Mutating an antibody against L-2-amino-thiazoline-4-carboxylic acid hydrolase

The target is L-2-amino-thiazoline-4-carboxylic acid hydrolase from Leptospiraceae.

Target sequence: MKEGKSEKPIRQLEEIEKEEIRDLLNAGWMTHDAMWFSHCVAEFGIEQTNRINRAAVRSMAAIEAKRIKKLLGMRTVESYDEIRHFVTTGFGLIRGSFMRFEFDFPGDNLFVWNVPRCFAHDGVKRLGQIERYECGIVERIIGWFEALGIGYSIDPAPNGCLMHRQGKCEMIIRLQAS

Starting antibody, with VH and VL each numbered sequentially: VH: EVQLQESGPSLVKPSQTLSLTCSVTGDSGEDDELSWIRKFPGNKLEYMGYINDGDETYYHPSLKSRISITRDTSKNQYYLQLNSVTTEDTATYYCARSNLKYWGQGTSVTVSS VL: DIVLTQSPATLSVTPGDSVSLSCRASQSIGLFFHWYQQKSHESPRLLIKYATARVSGIPSRFSGSGSGTDFTLSINSVETEDFGMYFCQQSRQFPETFGGGTKLEIK

Predicted starting complex, target first:
Amino acid sequence: MKEGKSEKPIRQLEEIEKEEIRDLLNAGWMTHDAMWFSHCVAEFGIEQTNRINRAAVRSMAAIEAKRIKKLLGMRTVESYDEIRHFVTTGFGLIRGSFMRFEFDFPGDNLFVWNVPRCFAHDGVKRLGQIERYECGIVERIIGWFEALGIGYSIDPAPNGCLMHRQGKCEMIIRLQAS
Amino acid sequence: EVQLQESGPSLVKPSQTLSLTCSVTGDSGEDDELSWIRKFPGNKLEYMGYINDGDETYYHPSLKSRISITRDTSKNQYYLQLNSVTTEDTATYYCARSNLKYWGQGTSVTVSS
Amino acid sequence: DIVLTQSPATLSVTPGDSVSLSCRASQSIGLFFHWYQQKSHESPRLLIKYATARVSGIPSRFSGSGSGTDFTLSINSVETEDFGMYFCQQSRQFPETFGGGTKLEIK
């Protein structure tokens, strides 16, 4: 097993831990997504890019939810406990160390989504587009719920970027769980 | 476990700047916002402002011209400065984290000549 | 600013009594509402988040209810360690605001 020595020479593949490989792949995917978004803004402007991005995230989320459901062996995702397991495990599968999401299942069919620092907010702000950005990040979790047939309502409405408008990105989602 | 400790002077003269430090220790997980709250004599609480982990600050409108919240990530310390204090700024000052889940012990500050 | 009005200002009770504390918001805040306890010489302690969700480690005799503008903290069978100040807080809109507090004291 690998020891953390700073003078070790070039590493071989078998010396790379699974967690390091997962983080590299997640970073690669997110870098591609950010660059794709950036180039779309340059070609089409923020308004068209918002629409394309939200549609893409929604479509991806629907496919992703079905894959995760199958991977977890879950026949149904309908009860509050099942939804909690799916979301908790699902984020554990896809989250890179740079993704700073927090969520909570406090009971009473509530799901609280909290993002203390959003790299999409920071990235879009660096592009000078944050004022007109429409959030694509929340579309992923909404897409999961819709693909699983889970009814929901969300407060506040996720118009624009809540981090930019309010300095906090926090949403309460009431689930119609069985 | 996240722990918060306020430190600074207990006595400040009117017109001076009140400077407080909040030291954060323990594993809170991800980076988080840091809030300052004060409790006046008579048990009235006022949310003063916060800084998020992108260094954006949000201040109570009544304090906006006099308040500054900053941080030093290398020390995991957060700082409150309140300029031009008056006796009305006499209070117990708290820092809090994780949507006001974790609070420091508080530090009592008296503004008096 | 959203004003939170707590009532009553003081509740004098005997251990074993059940009580309700009220907090009313000047406009709808949905479920962005929280209850805190502060005992003498201690910092505030979060009891209930999002109106109804008891924080881990808080005794089951504490419960919260309400949404929108009217909120209630209930303590079933008050114990001697429950005496102190209770504050409500809204997090819907900056600046976050607190109620004026309810003092729970021994009769």
């Amino acid at each position: 097993m690998k020891e953390g020595k700073s003078e070790k020479p070039i590493r071989q593949l078998e010396e790379i831990e699974k967690e390091e490989i997962r983080d590299l792949l997640n970073a690669g995917w997110m870098t591609h997504d950010a660059m794709w978004f950036s180039h779309c803004v340059a070609e089409f402007g923020i308004e068209q890019t918002n629409r394309i991005n939200r549609a893409a995230v929604r479509s991806m989320a629907a496919i992703e939810a079905k894959r995760i459901k199958k991977l977890l062996g879950m026949r149904t995702v309908e009860s509050y406990d099942e939804i909690r397991h799916f979301v908790t495990t699902g984020f554990g599968l896809i989250r890179g160390s740079f993704m700073r999401f927090e969520f909570d299942f406090p009971g009473d069919n509530l799901f609280v989504w909290n993002v203390p620092r959003c790299f999409a907010h920071d990235g879009v702000k660096r592009l000078g587009q944050i004022e007109r950005y429409e959030c694509g990040i929340v579309e992923r979790i909404i897409g999961w719920f819709e693909a699983l047939g889970i009814g929901y309502s969300i407060d506040p409405a996720p118009n624009g970027c809540l981090m930019h408008r309010q300095g906090k990105c926090e949403m309460i989602i009431r689930l119609q769980a069985s | 476990e996240v722990q918060l400790q306020e430190s600074g002077p207990s006595l400040v003269k009117p017109s001076q700047t009140l400077s407080l430090t909040c030291s954060v220790t323990g594993d809170s997980g991800e980076d988080d916002e840091l809030s300052w709250i004060r409790k006046f004599p008579g048990n009235k609480l006022e949310y003063m402002g916060y800084i998020n982990d992108g260094d954006e600050t949000y201040y109570h409108p009544s304090l906006k011209s006099r308040i500054s919240i900053t941080r030093d990530t290398s020390k995991n310390q957060y700082y409150l400065q309140l300029n031009s204090v008056t006796t009305e700024d006499t209070a117990t000052y708290y820092c809090a984290r994780s949507n006001l889940k974790y609070w420091g012990q508080g530090t009592s500050v008296t503004v008096s000549s | 600013d959203i004003v939170l009005t707590q009532s009553p200002a003081t509740l004098s009770v005997t251990p074993g009594d059940s009580v309700s504390l009220s907090c009313r918001a000047s406009q709808s805040i949905g479920l962005f509402f929280h209850w805190y306890q502060q005992k003498s010489h201690e910092s505030p302690r979060l009891l209930i988040k999002y109106a109804t969700a008891r924080v881990s480690g808080i005794p089951s005799r504490f419960s919260g209810s309400g949404s929108g503008t009217d909120f209630t903290l209930s303590i079933n069978s008050v114990e001697t360690e429950d005496f102190g100040m209770y504050f409500c807080q809204q997090s819907r809109q900056f600046p976050e605001t607190f109620g004026g507090g309810t003092k729970l004291e021994i009769k």

All structures and outcomes here are computed, and none has been tested experimentally.

Round 1. Before we order R to T at VL position 92, is it predicted to hurt binding? Result: Yes, badly. VL R92 forms a salt bridge with target D155, and with threonine the model cannot place the antibody reliably. A short, neutral side chain presumably cannot replace that charge pair. The starting design remains the current lead.

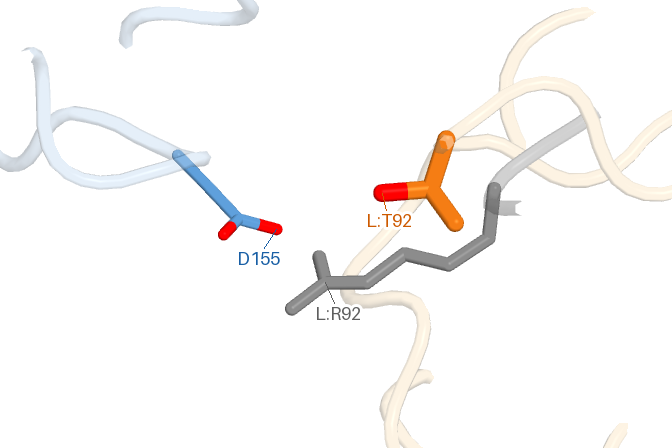
VL R to T at position 92 near target D155, with old side chains gray, new ones orange and target residues blue. The close-ups each come from a single predicted structure, whose polar contacts are dashed; only those that persist from model to model count as bonds in the text.

Round 2. Do L to M at VL position 31 and R to H at VL position 92 reduce predicted binding? Result: Yes, sharply. No dependable complex emerges. VL L31 normally rests against target L110 and I172, but losing the arginine could be explanation enough, given round 1. Both are dropped.

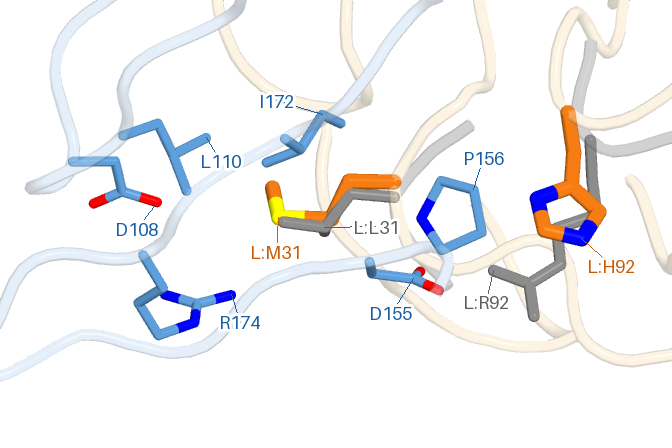
VL L to M at position 31 and R to H at position 92, with target L110, D155 and I172.

Round 3. What should we expect from E to S at VH position 30 and D to K at VH position 32? Result: Probably much stronger binding. Position 30 trades a salt bridge with target R95 for hydrogen bonds to target E102 and, through the backbone, R100. VH D32 sits near the like charge of target E102, whereas lysine makes no lasting contact. Relieving that repulsion may help, though the mutations are not tested separately. This becomes the current lead.

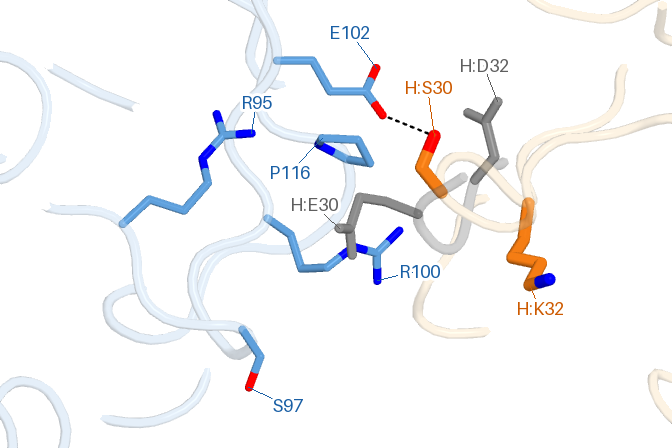
VH E to S at position 30 and D to K at position 32, with target R95, R100 and E102.

Round 4. How does D to N at VH position 31 look for binding? Result: Promising, as predicted binding improves. In the current lead, this aspartate lies near target E102. Asparagine, similar in size but uncharged, settles against target P116, and VH Y50 regains a hydrogen bond to the target G167 backbone. Removing the repulsion is the likely benefit, and the mutation is kept.

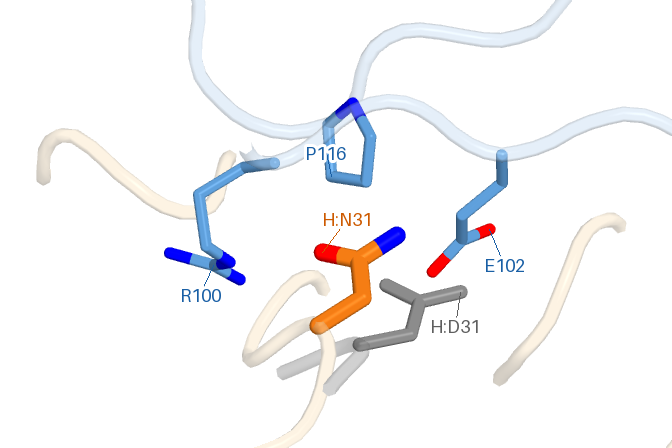
VH D to N at position 31, with target R100, E102 and P116.

Round 5. How would you rate S to L at VH position 30, Y to F at VH position 58 and L to I at VL position 31? Result: Very harmful, the model predicts. VH L30 makes a backbone hydrogen bond to target R100, and the other two keep their packing partners. However, VH Y50 and VH N99 lose hydrogen bonds to target G167 and E170, respectively. The contacts identify no single culprit, and the set is discarded.

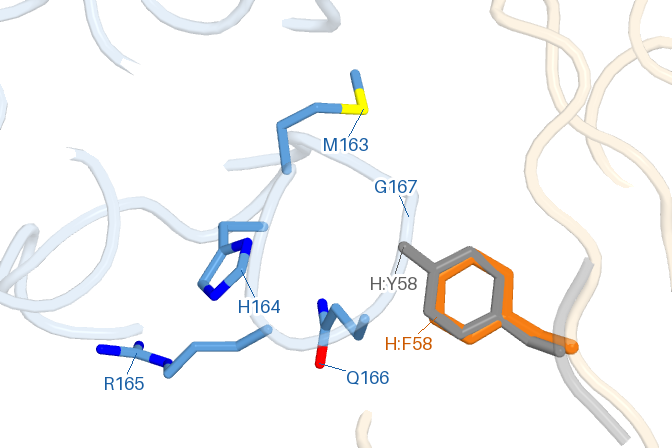
VH Y to F at position 58, with target Q166 and G167.

Round 6. Before ordering S to P at VH position 35 and N to L at VH position 52, should we expect them to hurt? Result: Yes, predicted binding suffers greatly. Position 52 exchanges a hydrogen bond to the target G167 backbone for packing against target M163, and VH Y50 and N99 also lose hydrogen bonds. Position 35 has no stable target contact either way, although proline could distort the local backbone. Neither is kept.

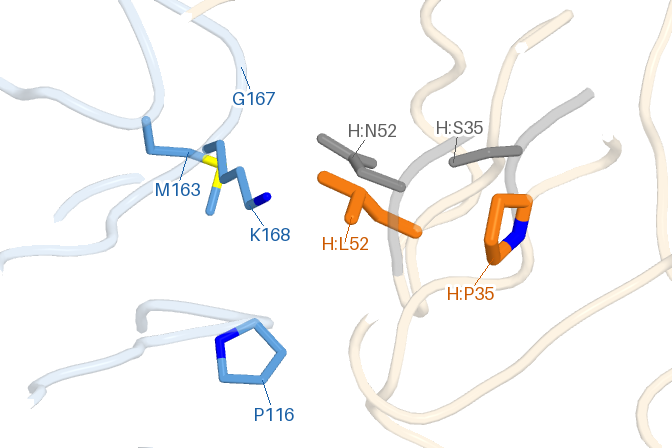
VH S to P at position 35 and N to L at position 52, with target M163 and G167.

Round 7. Do D to S at VH position 53 and G to D at VH position 54 reduce predicted binding? Result: Yes, severely. VH D53 pairs with both target R100 and R117, while VH G54 only grazes R117. The mutant has no reliable modelled placement. Shifting the acid along may break the salt bridges, or the loop may need glycine's flexibility. The current lead stands.

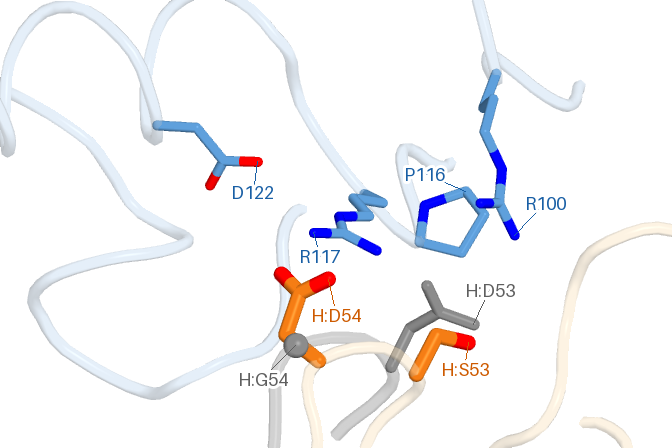
VH D to S at position 53 and G to D at position 54, with target R100 and R117.

Round 8. What would you expect from E to D at VH position 33, E to T at VH position 56 and F to M at VL position 94? Result: Probably stronger binding. VH D33 now packs against target P116. Flexible VL M94 lies against target G167 and K168, where phenylalanine made no consistent contact. VH S30 and N52 gain hydrogen bonds to target R95 and the P116 backbone, respectively. Together these gains seem to outweigh the losses, including the VH E56 salt bridge to target K125. All three enter the current lead.

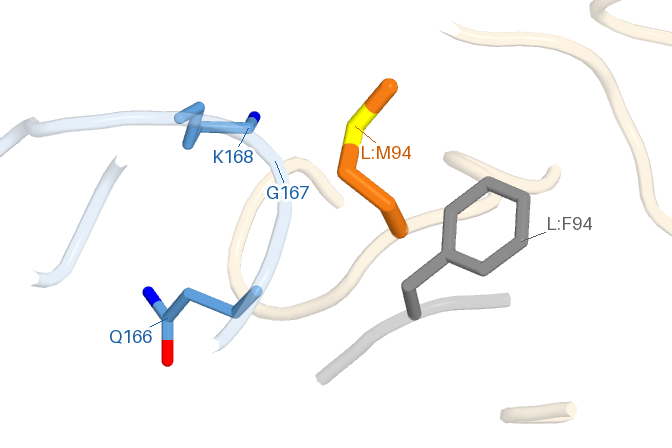
VL F to M at position 94, with target Q166, G167 and K168.

Round 9. How do G to P at VH position 54, N to Q at VH position 99 and L to S at VL position 31 look? Result: Very poor, with predicted binding far weaker. The model finds no convincing arrangement. Both original VH residues contact the target only lightly, but proline could strain the loop, and serine is ill suited to replace leucine against target L110. All three are set aside.

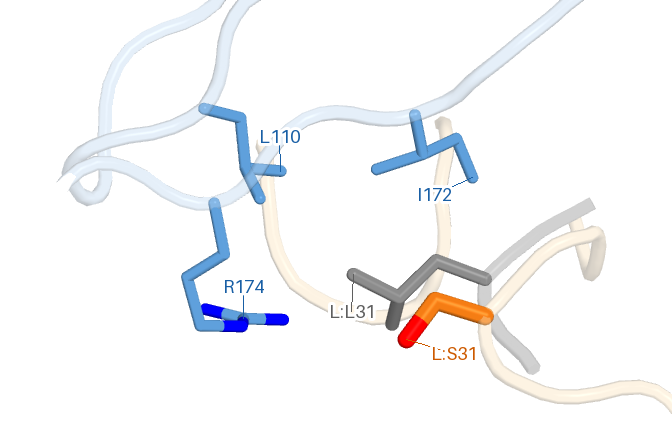
VL L to S at position 31, with target L110 and I172.

Round 10. How do D to I at VH position 33 and M to E at VL position 94 rate? Result: Most likely very harmful to binding. Isoleucine only brushes target P116, and glutamate makes no salt bridge with nearby target K168. Looser packing at both sites may explain the drop, and the current lead is unchanged.

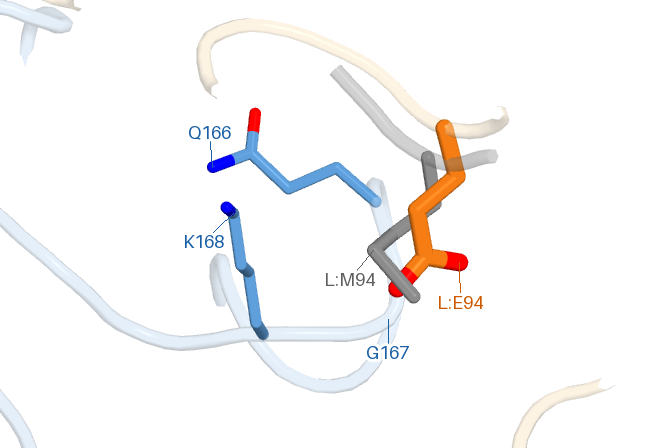
VL M to E at position 94, with target Q166, G167 and K168.

Round 11. Before K to E at VH position 32 goes on the order sheet, is it predicted to hurt? Result: Yes, binding suffers in the model. Lysine only skims target R100, whereas glutamate presses against target E102, and VH S30 and N31 lose their hydrogen bonds. Repulsion between the acids is the likely cause, consistent with round 3. Lysine stays.

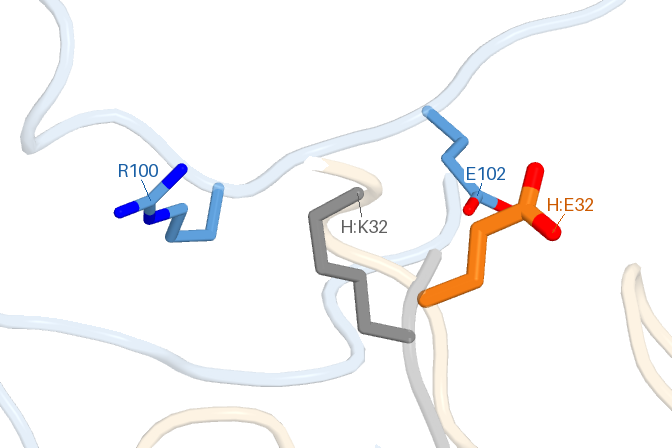
VH K to E at position 32, with target R100 and E102.

Round 12. Does T to I at VL position 52 reduce predicted binding? Result: No, it holds about level. A hydrogen bond to target D108 gives way to packing against target D108 and L110, apparently an even trade. The current lead keeps threonine.

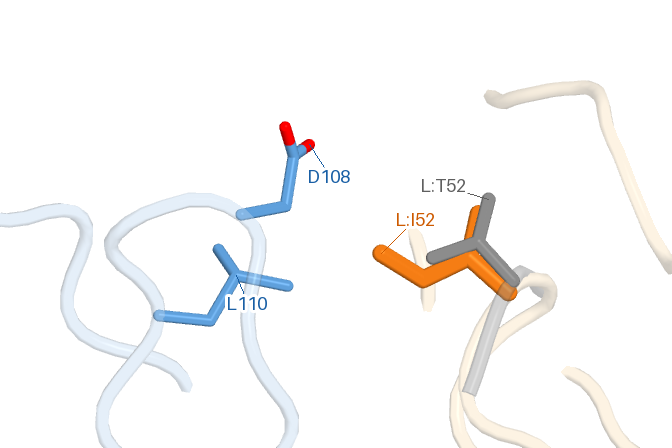
VL T to I at position 52, with target D108 and L110.

Round 13. What might G to F at VH position 54 and T to R at VL position 52 do? Result: Probably weaken binding greatly. Phenylalanine packs against target R100 and R117, but VH S30, N31 and D33 lose contacts. The new arginine reaches target D108 yet also approaches positively charged target R174. Crowding, repulsion or both could be responsible, and neither mutation is adopted.

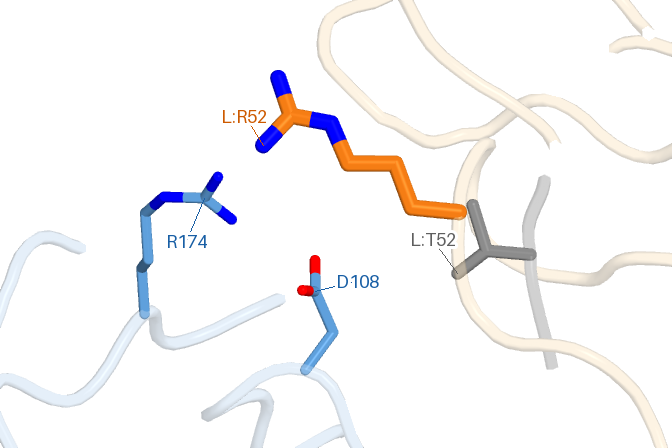
VL T to R at position 52, with target D108 and R174.

Round 14. How do Q to I at VL position 93 and E to L at VL position 96 look? Result: Unremarkable, with predicted binding about the same. Neither residue at position 93 engages the target steadily. Leucine gives up the VL E96 salt bridge to target K168, suggesting that this pair is dispensable here. The current lead is retained.

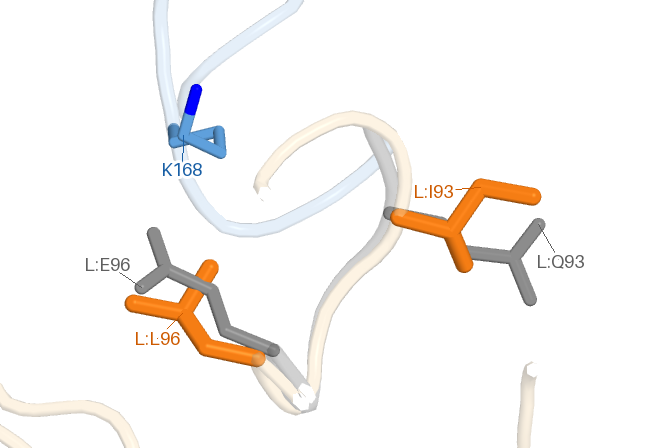
VL Q to I at position 93 and E to L at position 96, with target K168.

The best design comes from round 8 and is predicted to bind far better than the start. It carries the new residues VH S30, N31, K32, D33 and T56, plus VL M94.

Final sequence: VH: EVQLQESGPSLVKPSQTLSLTCSVTGDSGSNKDLSWIRKFPGNKLEYMGYINDGDTTYYHPSLKSRISITRDTSKNQYYLQLNSVTTEDTATYYCARSNLKYWGQGTSVTVSS VL: DIVLTQSPATLSVTPGDSVSLSCRASQSIGLFFHWYQQKSHESPRLLIKYATARVSGIPSRFSGSGSGTDFTLSINSVETEDFGMYFCQQSRQMPETFGGGTKLEIK

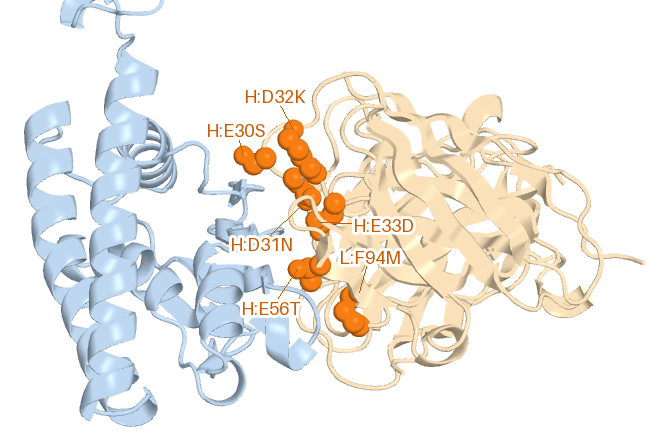
The whole final complex, with the target pale blue, the antibody pale orange and side chains that differ from the start as orange spheres.

For this target, the predictions favor arginine at VL 92 facing target D155 and aspartate at VH 53 facing target R100 and R117. They favor small polar residues at VH 30, 31, 33 and 52, around target R95, E102 and P116, and methionine at VL 94 against target G167 and K168. VL L31, F32 and Y50 supply hydrophobic and aromatic packing across target L110, V112 and I172, although the aromatic pair is never varied. VL 52 tolerates threonine or isoleucine, and VL 96 appears not to need its charge.

The models argue against acids at VH 31 and 32, near target E102. Replacing VH G54 or VL L31 also looks risky, though both are only ever changed alongside other positions.